A tryptophan stands out at the site examined here on a helix-turn-helix domain-containing protein from Thermodesulfobacteriota, sharing a helix with a proline and an arginine. The binder is an 83-residue minibinder. All structures, and all effects on binding, are computed predictions rather than measurements.

Target sequence: MDKVSIGEQKLLGMLRAAGQPKKASYNPSEVVAILGICPRTFWTMVGDYEPDPDSGQPLNPATLDSYMLRRSRRVRHDELAAYLERNNTYQRNNAIDPRQMALF

Starting binder sequence: GLSEKEKEVLEFLKKYGGNYEKIGKKLDEKAERLKKEYGEEKAKEFLKELKSTFENLYEKIDDDDEIENLIQFAIAVLDEYIQ

Backbone model:
Amino acid sequence: MDKVSIGEQKLLGMLRAAGQPKKASYNPSEVVAILGICPRTFWTMVGDYEPDPDSGQPLNPATLDSYMLRRSRRVRHDELAAYLERNNTYQRNNAIDPRQMALF
Amino acid sequence: GLSEKEKEVLEFLKKYGGNYEKIGKKLDEKAERLKKEYGEEKAKEFLKELKSTFENLYEKIDDDDEIENLIQFAIAVLDEYIQ
Repeated sequence: MDKVSIGEQKLLGMLRAAGQPKKASYNPSEVVAILGICPRTFWTMVGDYEPDPDSGQPLNPATLDSYMLRRSRRVRHDELAAYLERNNTYQRNNAIDPRQMALF
Repeated sequence: GLSEKEKEVLEFLKKYGGNYEKIGKKLDEKAERLKKEYGEEKAKEFLKELKSTFENLYEKIDDDDEIENLIQFAIAVLDEYIQ
């Protein structure tokens, strides 16, 4: 069936909680509201973004890819979902089964 | 052209080579020093003028994405003290 990533599921929930419609991309104040961060943090995340040229993934998973549209900074929906996926606390805490790691 | 104040803030941003943490720290230190020296209300007035200088610079810089982002960052930091 249709599989939605954990990051996408979380993003959709956060949009509903914030009363925000799903869009192809979001402006800075929308991202600040969706993620519950402050503007200083947002501009740092965008400014620190650097992709690994081999993998295409950000060197720092806590940063955001973005683009400019007529001097307006935008963050794509799929990047926010990917950000939430990269920084999923459950996934990080359970990436290695403790019982399996104890055996290998 | 850039005003003398706009040149000063541009030079400040360039001095730290896009280091967001260091720029933020320098702005925090400036805000706290102004508060200590002049009191909170006068410090806010100076910081509003500094913010306006960054805003005016932003309107004049239109082809350097990195500098534009640093200006927005600086404004965000200053707003924490002005609000």

Binder helix 4 supplies most of the starting interface. Its N69, Q72 and F73 rest against target W43, F73 and V77 against target R40, and A76 against target P39. Binder D28 and E80 form salt bridges with target R40, binder E68 with target R71, and binder D65 with target R73. Binder Y58 and I61 hydrogen-bond to target R71, while binder Y20 lies on target T44 and G47.

Every change is made in the binder, and each mutant is compared with the reference, the best design up to that point.

In the presence of Q72I and F73I, predicted binding appears greatly diminished. Both helix 4 residues originally touch target W43, and the mutant has no reliable pose. Isoleucine branches close to the backbone and may fit poorly against the flat indole ring.

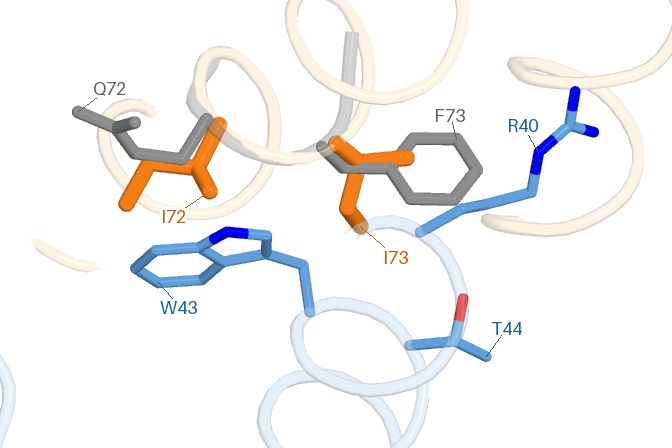
Q72I and F73I overlaid on the earlier pose near target R40, W43 and T44, with old side chains gray, new ones orange and target residues blue. The close-ups each come from a single predicted structure, whose polar contacts are dashed; the description keeps to bonds found in a majority of the models.

Applied to the reference, N69D with F73M is predicted to disfavor binding. Binder N69 hydrogen-bonds to the backbone of target W43, whereas D69 loses that bond and pairs with target R73, which no longer pairs with binder D65. M73 keeps contact with target W43 but not R40. Aspartate lacks the amide hydrogen-bond donor of asparagine, a plausible cost.

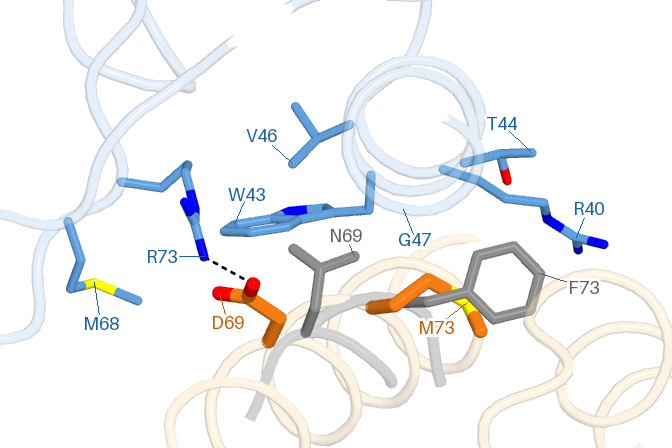
N69D and F73M near target R40, W43 and R73.

Y58R and F73W render the binder much less potent in the model. No dependable pose remains. Y58, in helix 3, originally packs against and hydrogen-bonds with target R71, so arginine there may be repelled. Tryptophan could also be too large for the space beside target R40 and W43.

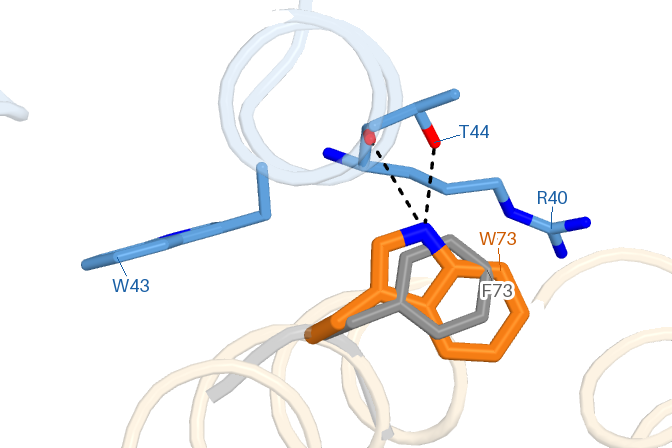
F73W near target R40, W43 and T44.

With D62E and F73M, computed binding appears essentially unaffected. Loop residue D62 only grazes target R71, and E62 makes no lasting contact. M73 again retains target W43 and gives up R40. Flexible, hydrophobic methionine thus seems tolerable here, which points to N69D as the likelier liability in the earlier pairing.

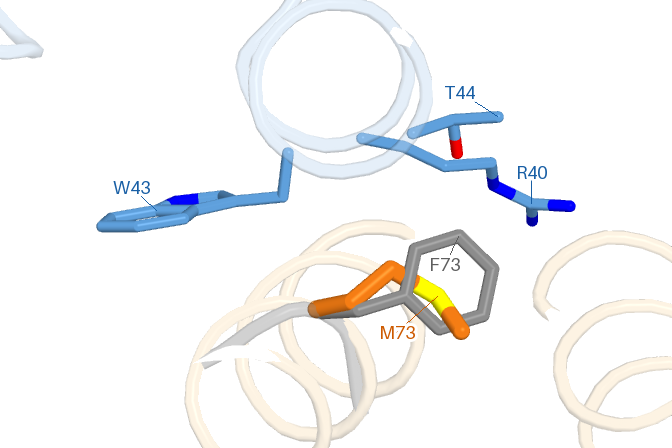
F73M beside target R40, W43 and T44.

D62T combined with E80Y strongly disfavors predicted binding, and the mutant cannot be placed with confidence. Both changes remove a negative charge near a target arginine. E80 seems the more probable loss, because it forms a salt bridge with target R40 while D62 hardly reaches target R71.

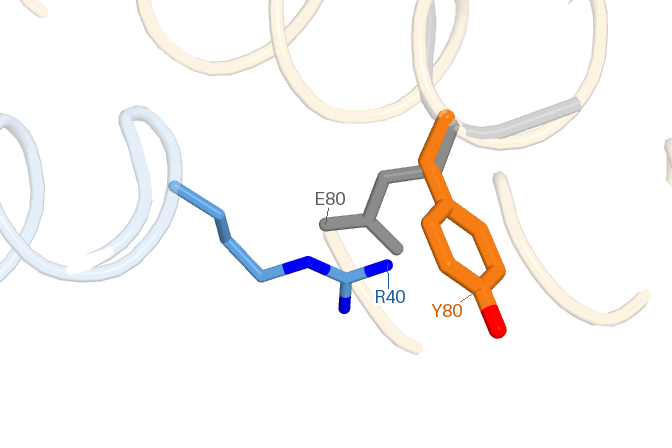
E80Y overlaid on the earlier pose near target R40.

D28N and E59Q render the binder less potent, by prediction. In helix 2, the salt bridge from D28 to target R40 becomes a neutral hydrogen bond. Position 59 stays at the fringe of target R71. The amides preserve shape but remove charge, suggesting that this arginine-rich surface prefers acids.

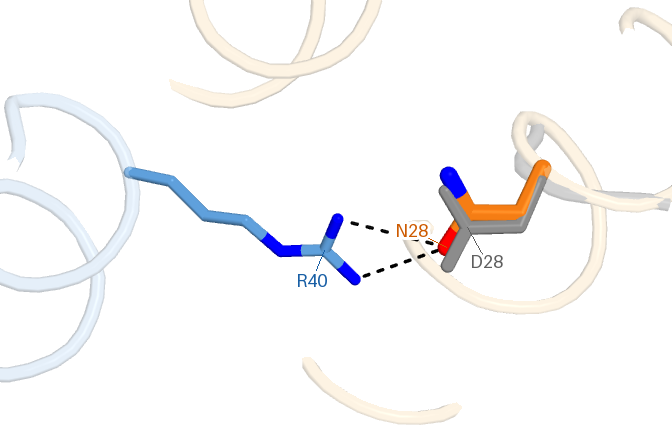
D28N next to target R40.

In the presence of I61P, D62A and A76L, modelled binding falls sharply, leaving no credible pose. Loop residue I61 originally hydrogen-bonds to target R71 through its backbone, which proline constrains and deprives of its amide hydrogen. Leucine may crowd target P39 where alanine fits, and D62A removes a peripheral charge. These effects cannot be separated.

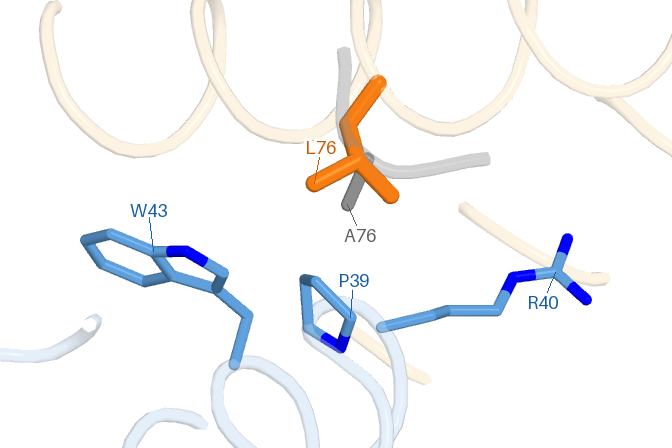
A76L near target P39, R40 and W43.

Applied to the reference, E68F with D79E is predicted to favor binding. Binder position 68, in helix 4, exchanges a salt bridge with target R71 for packing against both target M68 and R71, while binder Y58 stops packing on that arginine. An aromatic ring suits methionine and the flat end of arginine, and may gain more than an exposed ion pair provides. Position 79 has no stable contact either way, so F68 is the likelier contributor, though it is not tested alone. Both changes enter the reference.

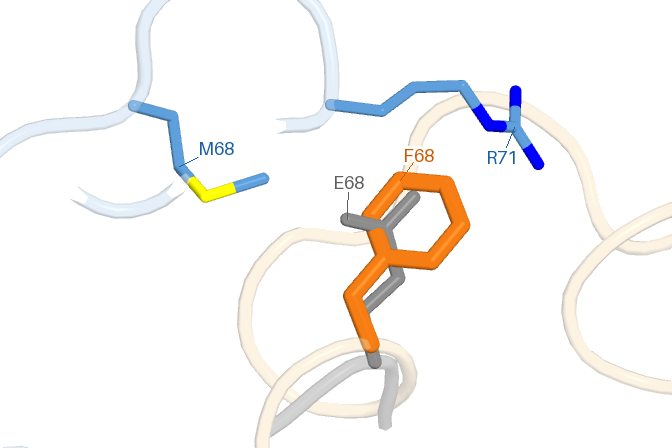
E68F against target M68 and R71.

F68R and F73M render the binder far less potent in the prediction. Binder R68 hydrogen-bonds to the backbone of target R71, but leaves target M68 and puts like charges close together. The bond from binder I61 to target R71 and the bridge from binder D65 to target R73 also vanish. Since F73M is tolerated in an earlier mutant, the arginine is the stronger suspect.

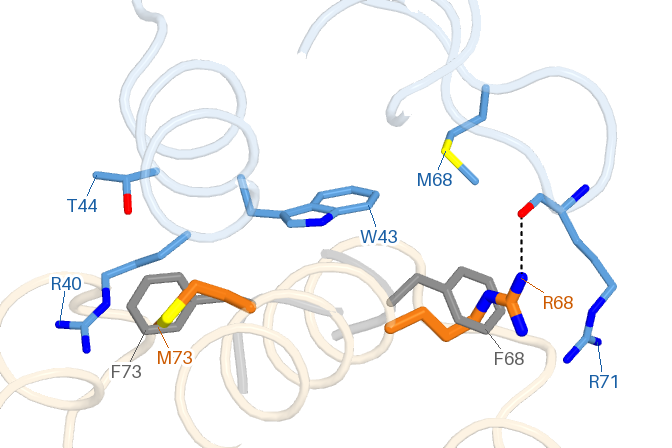
F68R and F73M near target R40, W43, M68 and R71.

With E59D, D65W and F73Y, predicted binding appears diminished. Binder W65 packs against target M68, but the salt bridge to target R73 is gone, and binder Y20 loses target T44. Y73 keeps the contacts of phenylalanine, and D59 remains marginal. The new packing may not repay the lost interactions.

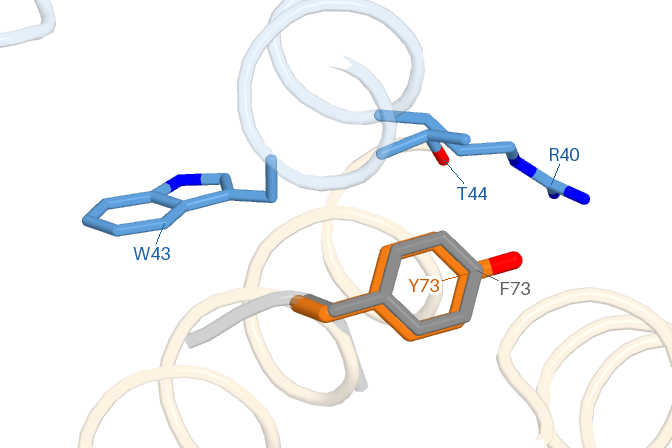
F73Y beside target R40, W43 and T44.

Together, D65V, Q72D and E80Q heavily disfavor computed binding, and no trustworthy pose emerges. They remove the helix 4 acids that pair with target R73 and R40 and place a short, charged side chain by target W43. Any of these could contribute.

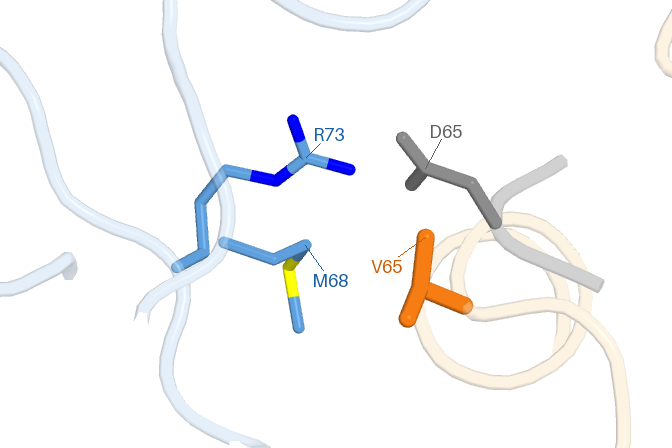
D65V near target M68 and R73.

G24D and D62Q are predicted to render the binder much less potent. G24, in helix 2, scarcely meets target R40, whereas D24 forms a salt bridge with it. Position 62 stays peripheral, and binder Y20 loses target T44. The contacts do not readily explain so large a decline, although a side chain replacing glycine might shift how the helix sits.

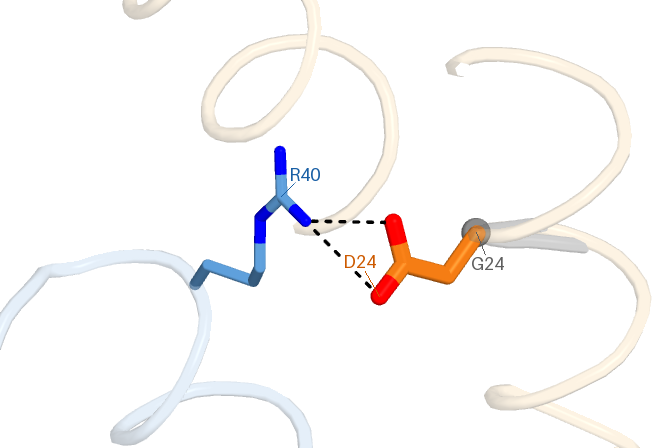
G24D next to target R40.

In the presence of E21D, K30Y and I61V, modelled binding appears about the same. Positions 21 and 30, in helix 2, make no steady target contact before or after. V61 loses the backbone hydrogen bond to target R71, so that bond may be dispensable. The reference is retained.

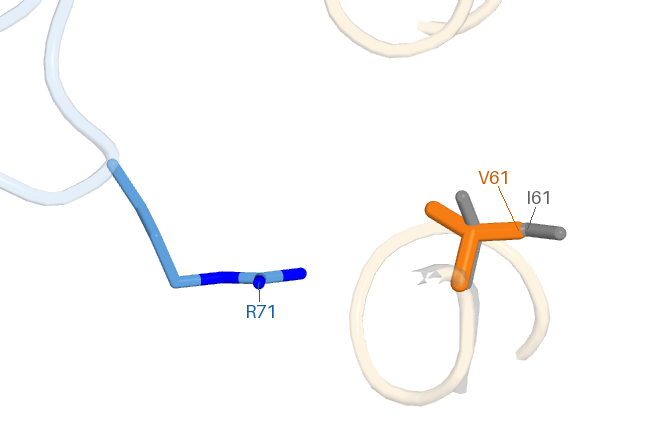
I61V near target R71.

Applied to the reference, F68Y, A76V and E80A markedly disfavor predicted binding, and the pose becomes uncertain. Alanine cannot maintain the salt bridge to target R40, valine adds bulk against target P39, and tyrosine brings a hydroxyl to the contact with target M68 and R71. Their individual costs are unresolved.

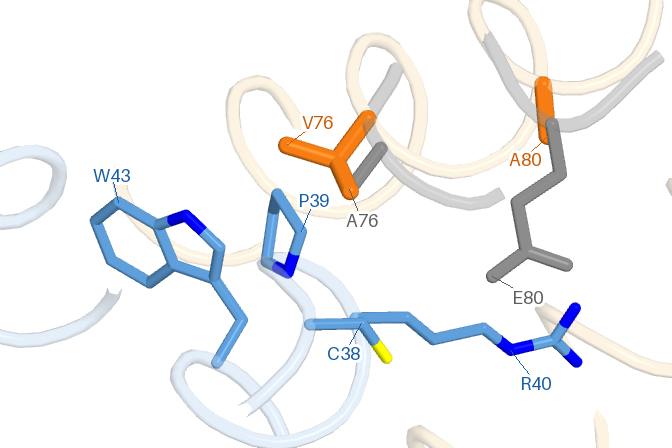
A76V and E80A near target P39, R40 and W43.

Y20W and D65Q render the binder far less potent in the model. In helix 2, W20 keeps target G47 but trades T44 for W43, and binder N69 loses its hydrogen bond to the W43 backbone. Neutral Q65 no longer engages target R73. The larger ring may disturb the fit around the target tryptophan, compounding the lost salt bridge.

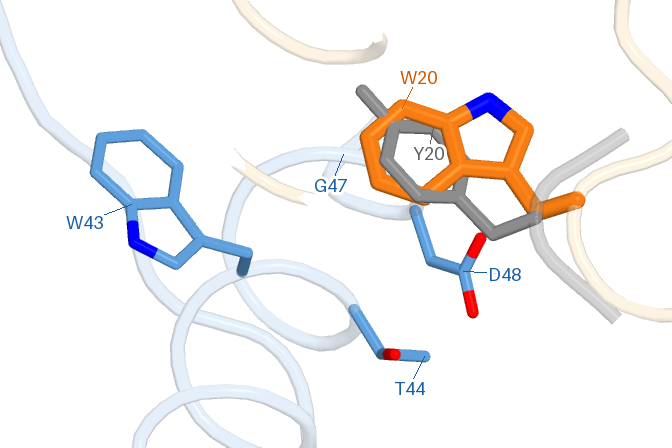
Y20W near target W43, T44 and G47.

With E59L and E80D, binding is predicted to be diminished. D80 keeps the charge of glutamate yet only brushes target R40, suggesting that the salt bridge needs the longer side chain. L59 remains at the edge of target R71, and binder Y20 loses target T44.

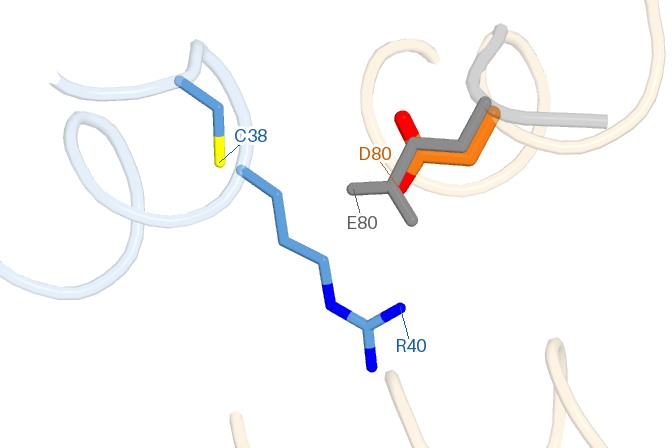
E80D near target C38 and R40.

A76H with V77Y strongly disfavors computed binding, with no convincing pose. The original small helix 4 side chains sit against target P39 and R40, respectively. Introducing rings at both positions probably holds the helix away from the target.

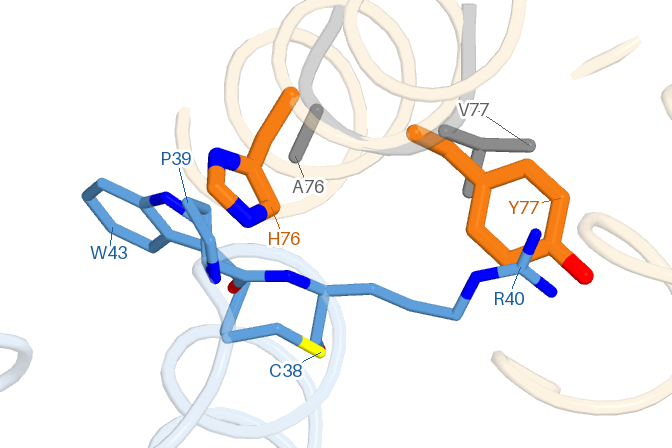
A76H and V77Y overlaid on the earlier pose near target P39, R40 and W43.

Y20F and F73L render the binder much less potent, by prediction. Without its hydroxyl, F20 keeps target G47 but loses T44. L73 still touches target R40 and W43, though perhaps less snugly than a flat ring. These modest contact differences only partly account for the decline.

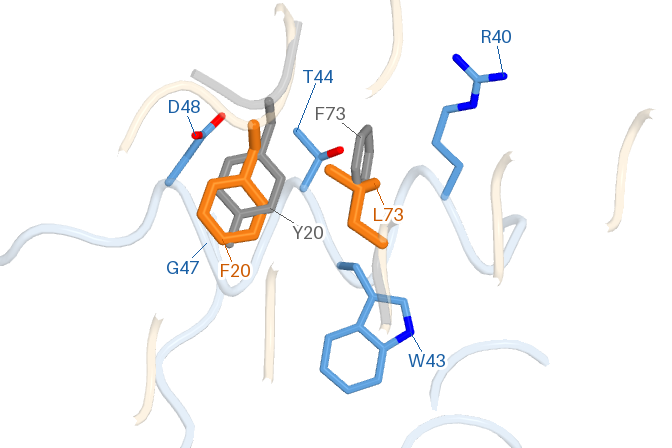
Y20F and F73L near target R40, W43, T44 and G47.

In the presence of E66K, I67L and L78I, predicted binding appears enhanced. None of these helix 4 positions contacts the target steadily, before or after, so the contacts do not explain the gain. An indirect effect on helix packing or charge balance is possible. All three changes enter the reference.

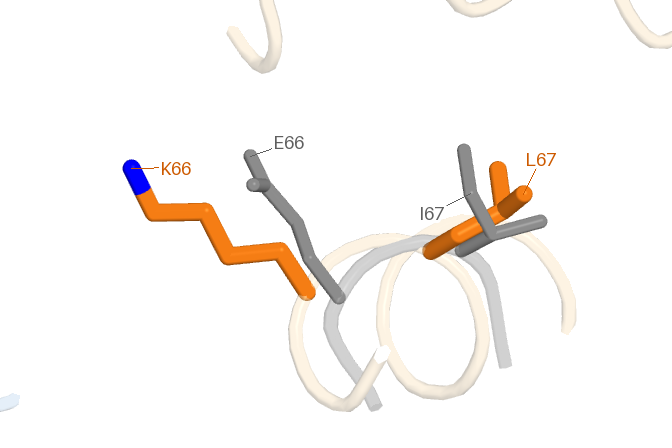
E66K and I67L, with no target residue close enough to be drawn.

This mutant is the best design overall. It carries E66K, I67L, E68F, L78I and D79E, has a confidently modelled interface, and is predicted to bind far better than the starting design.

Final binder sequence: GLSEKEKEVLEFLKKYGGNYEKIGKKLDEKAERLKKEYGEEKAKEFLKELKSTFENLYEKIDDDDKLFNLIQFAIAVIEEYIQ

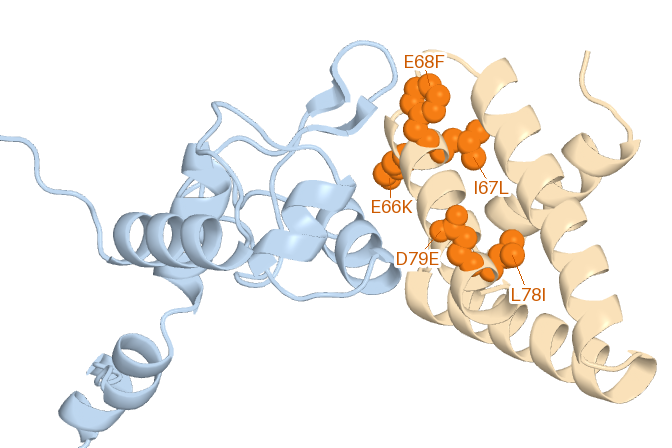
The final complex, with the target pale blue, the binder pale orange and side chains that differ from the start as orange spheres.

For this target, the predictions favor a helix laid across W43 and supported by well-placed acids. Around that tryptophan, they favor binder N69 for its hydrogen bond, Q72 for packing and phenylalanine at 73, where methionine also seems tolerated. Binder A76 and V77 appear best kept small against target P39 and R40, and tyrosine is preferred at 20, against target T44 and G47. Binder D28 and the longer E80 suit target R40, and binder D65 suits target R73. Near target M68 and R71, phenylalanine at binder position 68 is favored over either charged residue tried, alongside the hydrogen bonds of binder Y58.

The predictions argue against neutralizing the acids at 28, 65 and 80, shortening E80, placing arginine near target R71 or enlarging positions 76 and 77. An added salt bridge does not guarantee a predicted gain. Because every mutant combines changes, these preferences remain inferences about individual positions.